# Shaping a minibinder for purine nucleoside phosphorylase

Target, purine nucleoside phosphorylase: MDSVLVSACLRGVPCRFDGRAKASAEVDAAVAGRDVVSFCPEAAGGLPTPRRPAELVGGDGHDVLDGGARVVEDTGRDVTAAFVAGAHRALAAARASGCTEALLMPRSPSCGRGAVHDGSFGGELVAGDGVTAALFERNGIRVRPAPGA

Starting binder, 92 residues: NEKEKARELFEIFFELFKEGPEAYKDNPEDKYGLANNMFRSAVETGIYDFSDEEIQTVKDFLESLPDSDDPRVQRVRKAAEEFLSEVEKHRQ

Backbone model:
Amino acid sequence: MDSVLVSACLRGVPCRFDGRAKASAEVDAAVAGRDVVSFCPEAAGGLPTPRRPAELVGGDGHDVLDGGARVVEDTGRDVTAAFVAGAHRALAAARASGCTEALLMPRSPSCGRGAVHDGSFGGELVAGDGVTAALFERNGIRVRPAPGA
Amino acid sequence: NEKEKARELFEIFFELFKEGPEAYKDNPEDKYGLANNMFRSAVETGIYDFSDEEIQTVKDFLESLPDSDDPRVQRVRKAAEEFLSEVEKHRQ
């Protein structure tokens, strides 16, 4: 049985940008009986908790990984390097534990799968993946958005 | 203290960059994007105190790039060249 990587906030670690956790009984049920690796890519990239909200600008996580887009806080601060470093550290952790699957926080600029905010800070969503989600998919780790989130 | 944080982040990137292709076996081109972000971050934050070994590693990487029209290759080539130019300017 393969290990699964799960966004740390979904396992009760208070590492979201606003300093909260988002523990989920649905996630706990989804990983019951498996070995779980809890990981927060944004914290692993050196970002503090709490921190300003950030959104992807100029493309999604695939475009960030390719060098064509950025991750920007609502103040205008560029945090792209931290997000990319954290994503690569998440990949290394997943590989070290033999994970082929991850359950990640929906809509997050790092962990979102299928939908991310559009960079306007206005609540709008567009199709796309976060930086970590995109890196995982490119590297053989199937990403599922966490249920109930 | 900003330079200290930027140096720590560069060291994370550099260690990831030096790892062999095993980490990126399913999509080796991710190394170009990683390197591009590393070089760009160093230049934008203004860190210039790299060792001769670090500089040589970047030169070897630049030399290893394929002759390609792929935008990812072109982008990282430009970023590596700018990085080396800035570092050389500040070592004089």

The site centers on a target helix bearing Ala81, Val84, His88 and Arg89, where binder helices 1 and 2 rest. Around it lie target residues 64 to 70, Arg95, Arg138 and Asn139. All structures and binding effects here, however plausible, are computed rather than measured.

Each design changes binder residues in the incumbent, the best design so far.

## The central helix and its charged borders

Design 1 changes Glu44 to Lys. The glutamate forms a salt bridge with target Arg70, close to target Asp78. Would this variant bind more weakly than the incumbent, or more strongly?

Prediction: More weakly, most likely. Lys44 only grazes Asp78, which apparently cannot repay the lost bridge.

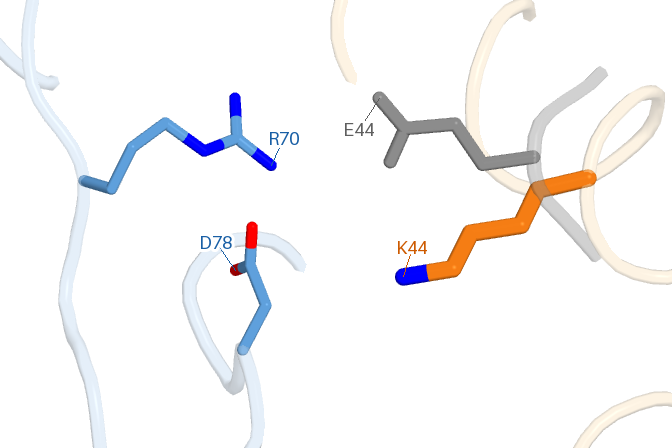
Glu44 to Lys near target Arg70 and Asp78, with the old side chain gray, the new one orange and target residues blue. Throughout, dashed lines are the polar contacts of just the one model drawn; the text goes by what most predictions agree on, which may be fewer bonds.

Design 2 changes Leu16 to Asn and Ala23 to Asp. Leu16 rests against target His88, while Ala23 skims target Leu91, Arg95 and Asn139. Would the pair strengthen the grip?

Prediction: No, the modelled grip weakens. Neither new residue makes a firm contact, and binder Ile12 and Asp26 release target Arg89 and Arg95, respectively. Polar groups probably pack poorly here, though either change could be responsible.

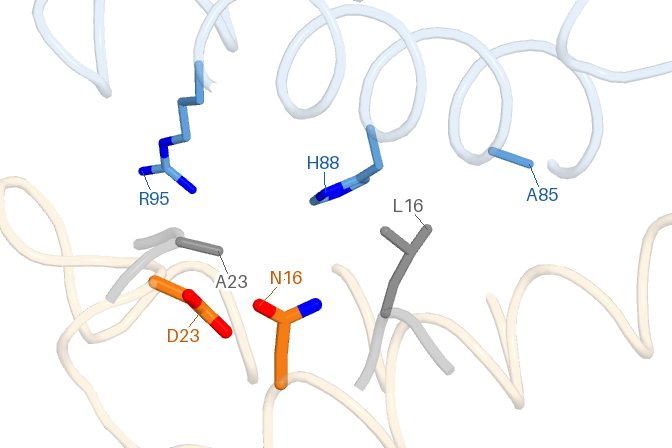
Leu16 to Asn and Ala23 to Asp, with target Ala85, His88 and Arg95.

Design 3 changes Asp30 to Leu and Arg72 to Tyr. Asp30 touches target Leu135, pairs with Arg138 and hydrogen-bonds to Asn139; binder Arg72 leans on target Asp66. Is this variant worse at binding?

Prediction: Yes, far worse, and no reliable bound arrangement emerges. Leucine cannot supply aspartate's polar bonds, a plausible cause, but the tyrosine may contribute.

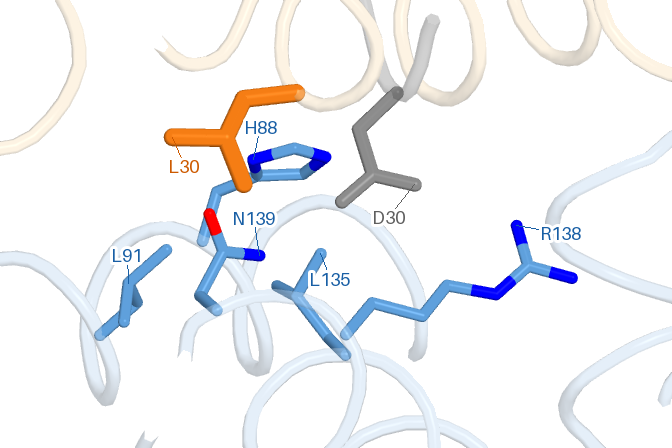
Asp30 to Leu, with target Leu135, Arg138 and Asn139.

## The backbone around target Asp66

Design 4 changes Arg75 to Glu. This helix 4 arginine hydrogen-bonds to the backbone of target Asp66 and touches Gly67. How does the change look for binding?

Prediction: Unremarkable, with computed binding about unchanged. Glu75 has no lasting contact and binder Arg72 leaves Asp66, while binder Leu16 and Lys25 reach target Ala85 and Arg95. The backbone bond appears dispensable.

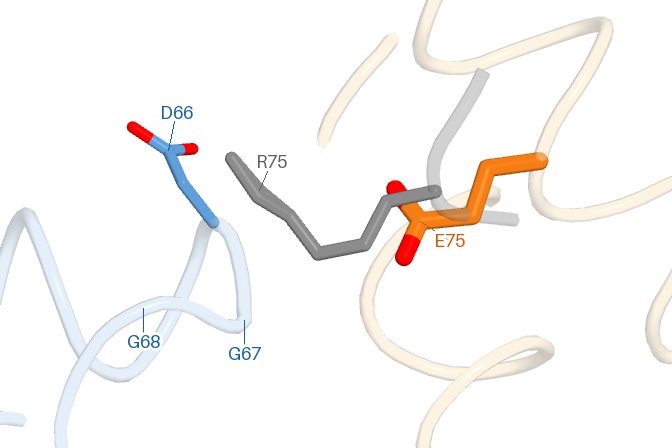
Arg75 to Glu, with target Asp66, Gly67 and Gly68.

Design 5 changes the same backbone-bonding Arg75 to Lys. Would binding be weaker or stronger?

Prediction: Probably neither. Lys75 keeps the bond to target Asp66, but since either charge is tolerated, this position seems to contribute little. The starting design remains the incumbent.

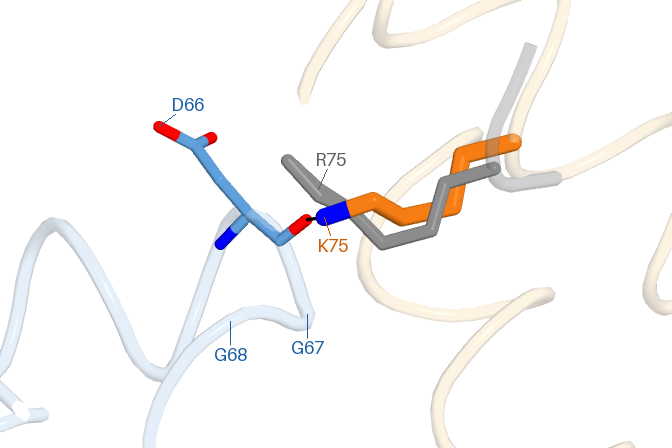
Arg75 to Lys, with target Asp66, Gly67 and Gly68.

## The two ends of the central helix

Design 6 changes Ala23 to Phe, in helix 1, where alanine scarcely reaches target Leu91, Arg95 and Asn139. Would this strengthen the grip?

Prediction: Yes, predicted binding strengthens, and Phe23 is carried forward. It lies against target Leu91, Ala92 and Arg95, and its backbone hydrogen-bonds to Arg95. The ring likely covers nonpolar surface that a methyl group leaves exposed.

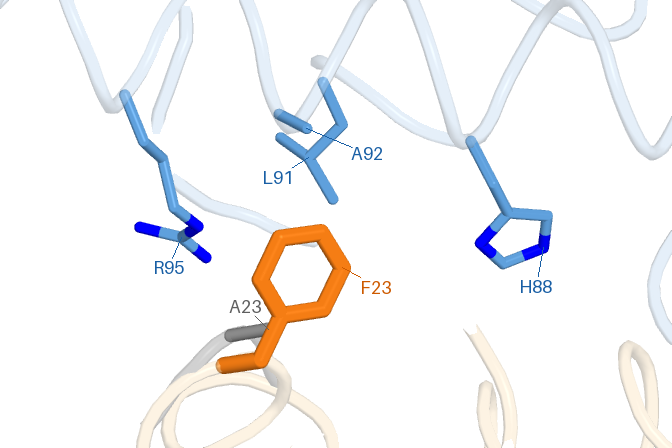
Ala23 to Phe, with target His88, Leu91, Ala92 and Arg95.

Design 7 changes Leu16 to Tyr and Asp26 to Thr. Leu16 contacts target His88; Asp26, in a binder loop, pairs with target Arg95 and touches Asn139. Is this variant worse than the incumbent?

Prediction: Yes, much worse. Tyr16 contacts and hydrogen-bonds to His88, but Thr26 loses the salt bridge. Helix 1 contacts rearrange, with binder Glu8 gaining target Arg89 and binder Phe13 losing target Ala81 and Val84. Tyrosine's bulk may unsettle the helix, though the two changes cannot be separated.

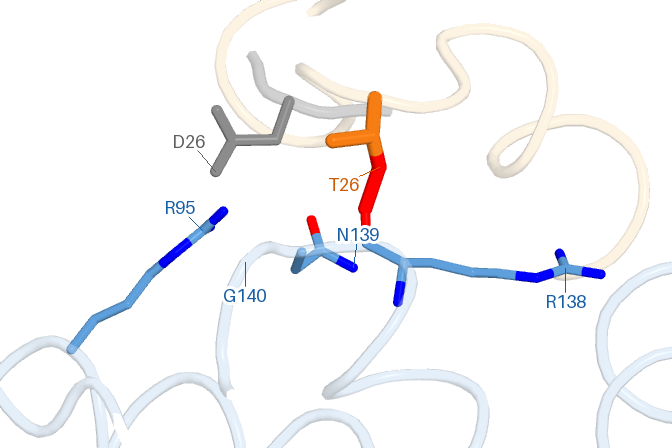
Asp26 to Thr, with target Arg95, Arg138 and Asn139.

Design 8 changes Lys5 to Gln, early in helix 1, where lysine has no persistent target partner. How does this look for binding?

Prediction: Promising: computed binding improves, and Gln5 is kept. It merely brushes target Arg77, so contacts explain little. Removing a positive charge near that arginine may ease repulsion.

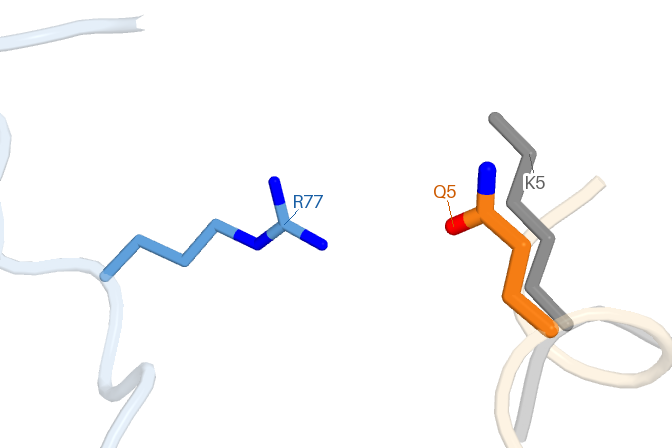
Lys5 to Gln, with target Arg77.

Design 9 changes Glu44 to Arg, replacing the salt-bridge partner of target Arg70. Would binding be weaker or stronger?

Prediction: Weaker, most likely. Arg44 settles against target Asp78, the bridge disappears, and helix 1 contacts shift. Both positive replacements lose ground, suggesting that pairing with Arg70 outweighs any repulsion from Asp78.

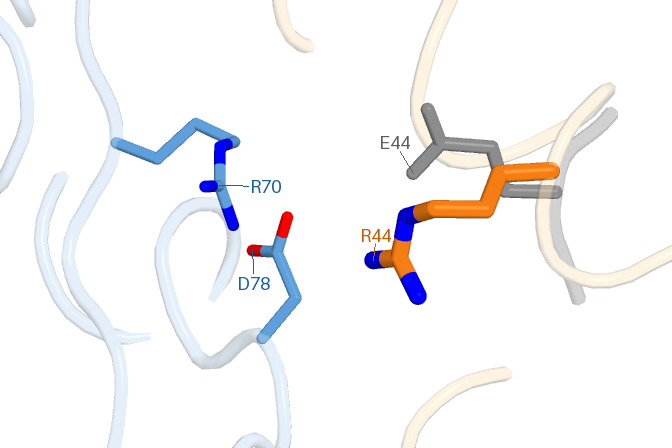
Glu44 to Arg, with target Arg70 and Asp78.

Design 10 changes Phe13 to Leu and Ser41 to His. Phe13 covers target Ala81, Val84 and Ala85; binder Ser41 just reaches Ala81. Would the pair tighten the grip?

Prediction: Yes, the modelled grip tightens, and both changes are kept. Leu13 holds Ala85 while His41 takes over Ala81. Binder Asn37 and Arg40 gain bonds to the target backbone at Val64 and Gly67, although binder Tyr24 loosens from target His88. Sharing the patch may seat helix 2 better, but neither change can claim the credit alone.

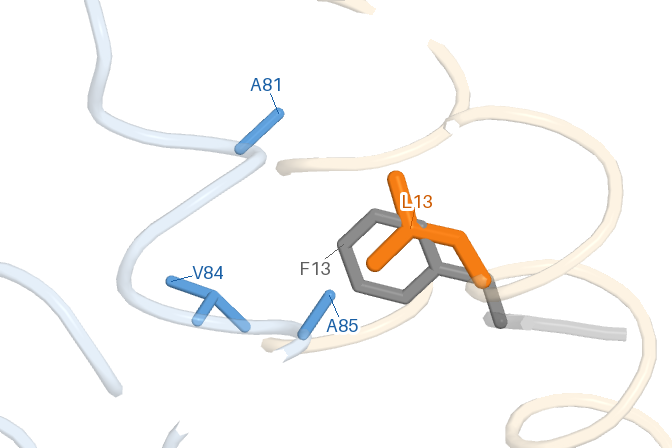
Phe13 to Leu, with target Ala81, Val84 and Ala85.

## Around target Arg138 and Leu65

Design 11 changes Asn27 to Phe and Asp30 to Asn. Asn27 grazes target Arg138 and Asn139, which binder Asp30 holds by a salt bridge and a hydrogen bond. Is this variant worse at binding?

Prediction: Yes, worse. Phe27 lies against Arg138 and Asn30 hydrogen-bonds to it, but the bridge is gone, as is the one from binder Asp26 to target Arg95. As in design 3, losing the charge at position 30 is a plausible, unisolated cause.

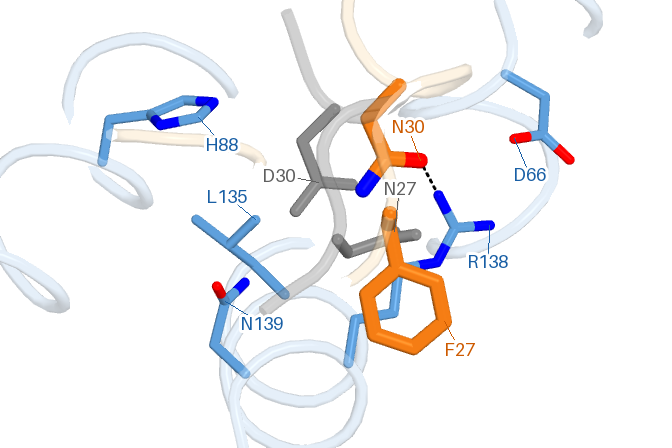
Asn27 to Phe and Asp30 to Asn, with target Leu135, Arg138 and Asn139.

Design 12 changes Tyr24 to Thr and Gly33 to Tyr. Tyr24 now lightly touches target His88, and Gly33 skims target Leu65 and Asp66. How does this look for binding?

Prediction: Very poor; expected binding deteriorates sharply, with no trustworthy complex to inspect. Tyrosine may not fit the space glycine occupies, and losing the ring at position 24 may also matter.

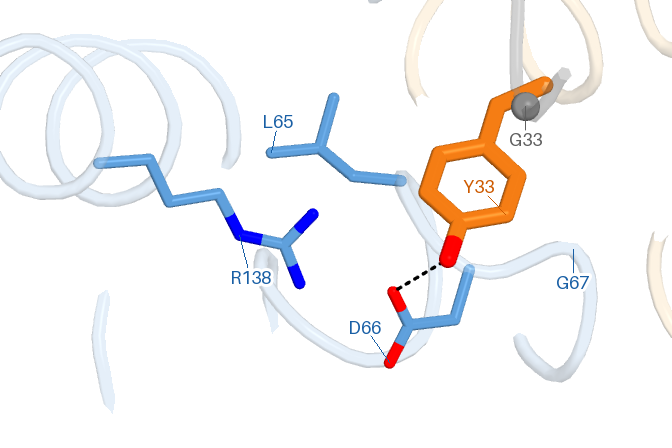
Gly33 to Tyr, with target Leu65, Asp66, Gly67 and Arg138.

## On and behind the binder's contact face

Design 13 changes Ile12 to Asp and Leu13 to Ile. The old residues rest on target Arg89 and Ala85, respectively. Would binding be weaker or stronger?

Prediction: Weaker, most likely, even though Asp12 forms a salt bridge with Arg89 and Ile13 touches target Ala81 and Ala85. Binder Asp30 loses its bond to target Asn139 and sits near negatively charged target Asp66. The new bridge may not repay those costs.

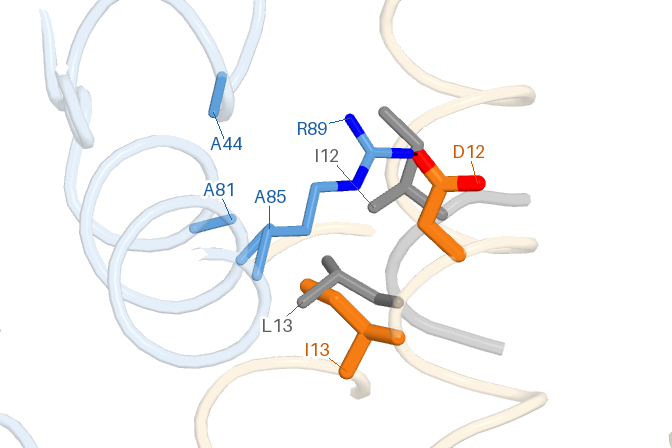
Ile12 to Asp and Leu13 to Ile, with target Ala81, Ala85 and Arg89.

Design 14 changes Lys31 to Leu in helix 2 and Thr57 to Ala in helix 3. Neither old residue consistently meets the target. Would these changes strengthen the grip?

Prediction: Yes, predicted binding strengthens, and both join the incumbent. Neither makes steady contact itself. Binder Leu16, Phe23 and Tyr24 gain contacts with target Arg89, Arg95 and His88, respectively, while binder Asp26 loses its salt bridge. Leucine and alanine favor helices, so a steadier fold is one possible explanation.

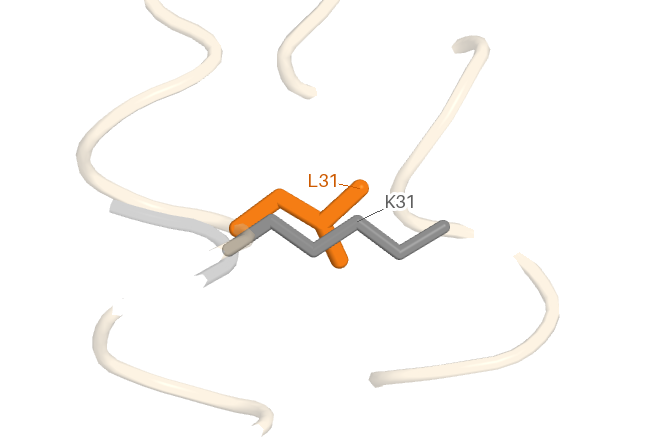
Lys31 to Leu, with no target residue near enough to draw.

Design 15 changes Leu13 to Thr and Arg75 to Gly. Leu13 contacts target Ala85, and Arg75 bonds to the backbone of target Asp66. Is this variant worse than the incumbent?

Prediction: Yes, worse. Thr13 hardly reaches Ala85, Gly75 has no partner, and binder Leu16 also leaves Ala85. Earlier tolerance at position 75 points toward lost packing at 13, although glycine could also destabilize helix 4.

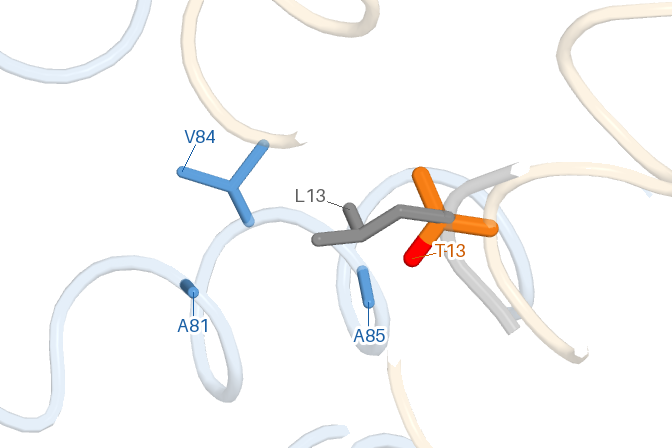
Leu13 to Thr, with target Ala81, Val84 and Ala85.

Design 16 changes Arg40 to His. The arginine hydrogen-bonds to the backbone of target Gly67 and lies against like-charged target Arg70. How does this look for binding?

Prediction: Unremarkable, with computed binding about level, so Arg40 stays. His40 makes no sustained contact; relief from repulsion may offset the lost bond.

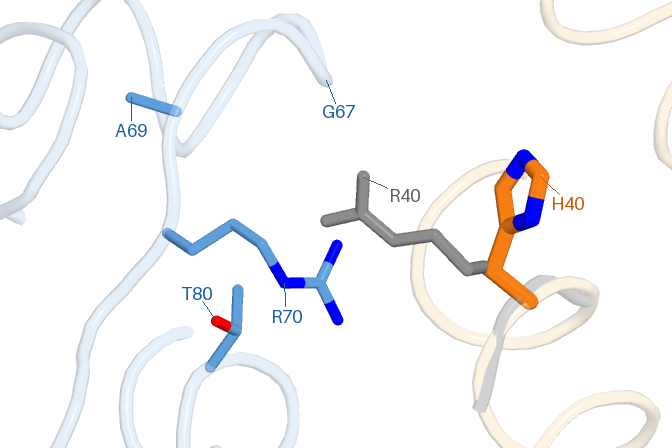
Arg40 to His, with target Gly67, Ala69, Arg70 and Thr80.

Design 17 changes Ile12 to Gln and Leu34 to Gln. The old side chains press against target Arg89 and His88, respectively. Would binding be weaker or stronger?

Prediction: Weaker, most likely. Both glutamines only graze those partners, and binder Leu16 and Tyr24 slip from target Arg89 and Leu91. Nonpolar packing seems to matter at one or both changed positions.

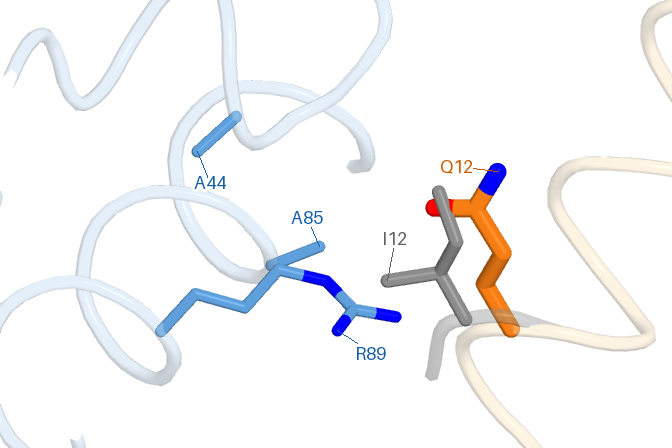
Ile12 to Gln, with target Ala44, Ala85 and Arg89.

Design 18 changes Leu13 to Phe, restoring the original residue where leucine touches target Ala85. Would this strengthen the grip?

Prediction: No, modelled binding stays roughly where it is, and Leu13 remains. Phe13 spreads over target Ala81, Val84 and Ala85, but binder Asn37 loses its bond to the backbone of target Val64. The tie hints that His41 matters more in design 10, though the background differs.

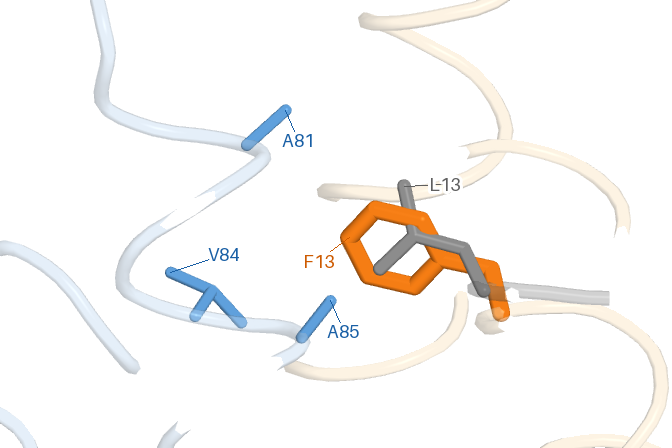
Leu13 to Phe, with target Ala81, Val84 and Ala85.

## The whole interface

The best overall is design 14, predicted to bind far better than the start, with a confidently modelled interface. It carries Lys5 to Gln, Phe13 to Leu, Ala23 to Phe, Lys31 to Leu, Ser41 to His and Thr57 to Ala.

Final binder: NEKEQARELFEILFELFKEGPEFYKDNPEDLYGLANNMFRHAVETGIYDFSDEEIQAVKDFLESLPDSDDPRVQRVRKAAEEFLSEVEKHRQ

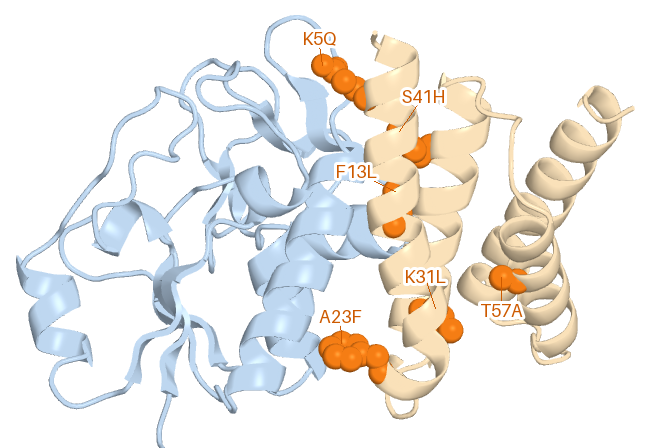
The final complex, with the target pale blue, the binder pale orange and side chains that differ from the start as orange spheres.

The predictions favor a nonpolar face along the target's central helix: binder Leu9, Ile12, Leu16 and Leu34, with Leu or Phe at 13. An aromatic ring at binder position 23 extends that face over target Leu91 and Ala92, while binder Tyr24 and His41 meet target His88 and Ala81.

At the borders, they favor acids at binder positions 30 and 44, facing target Arg138 and Arg70, with binder Asn37 bonding to the target backbone. Neutral Gln beats Lys at binder position 5, positions 40 and 75 tolerate some change, and helix-friendly residues away from the target may help.

They argue against a positive charge at binder position 44 and, less certainly because those changes come in pairs, against polar replacements in the nonpolar face, removing the acid at 30, or bulky rings at 16 and 33.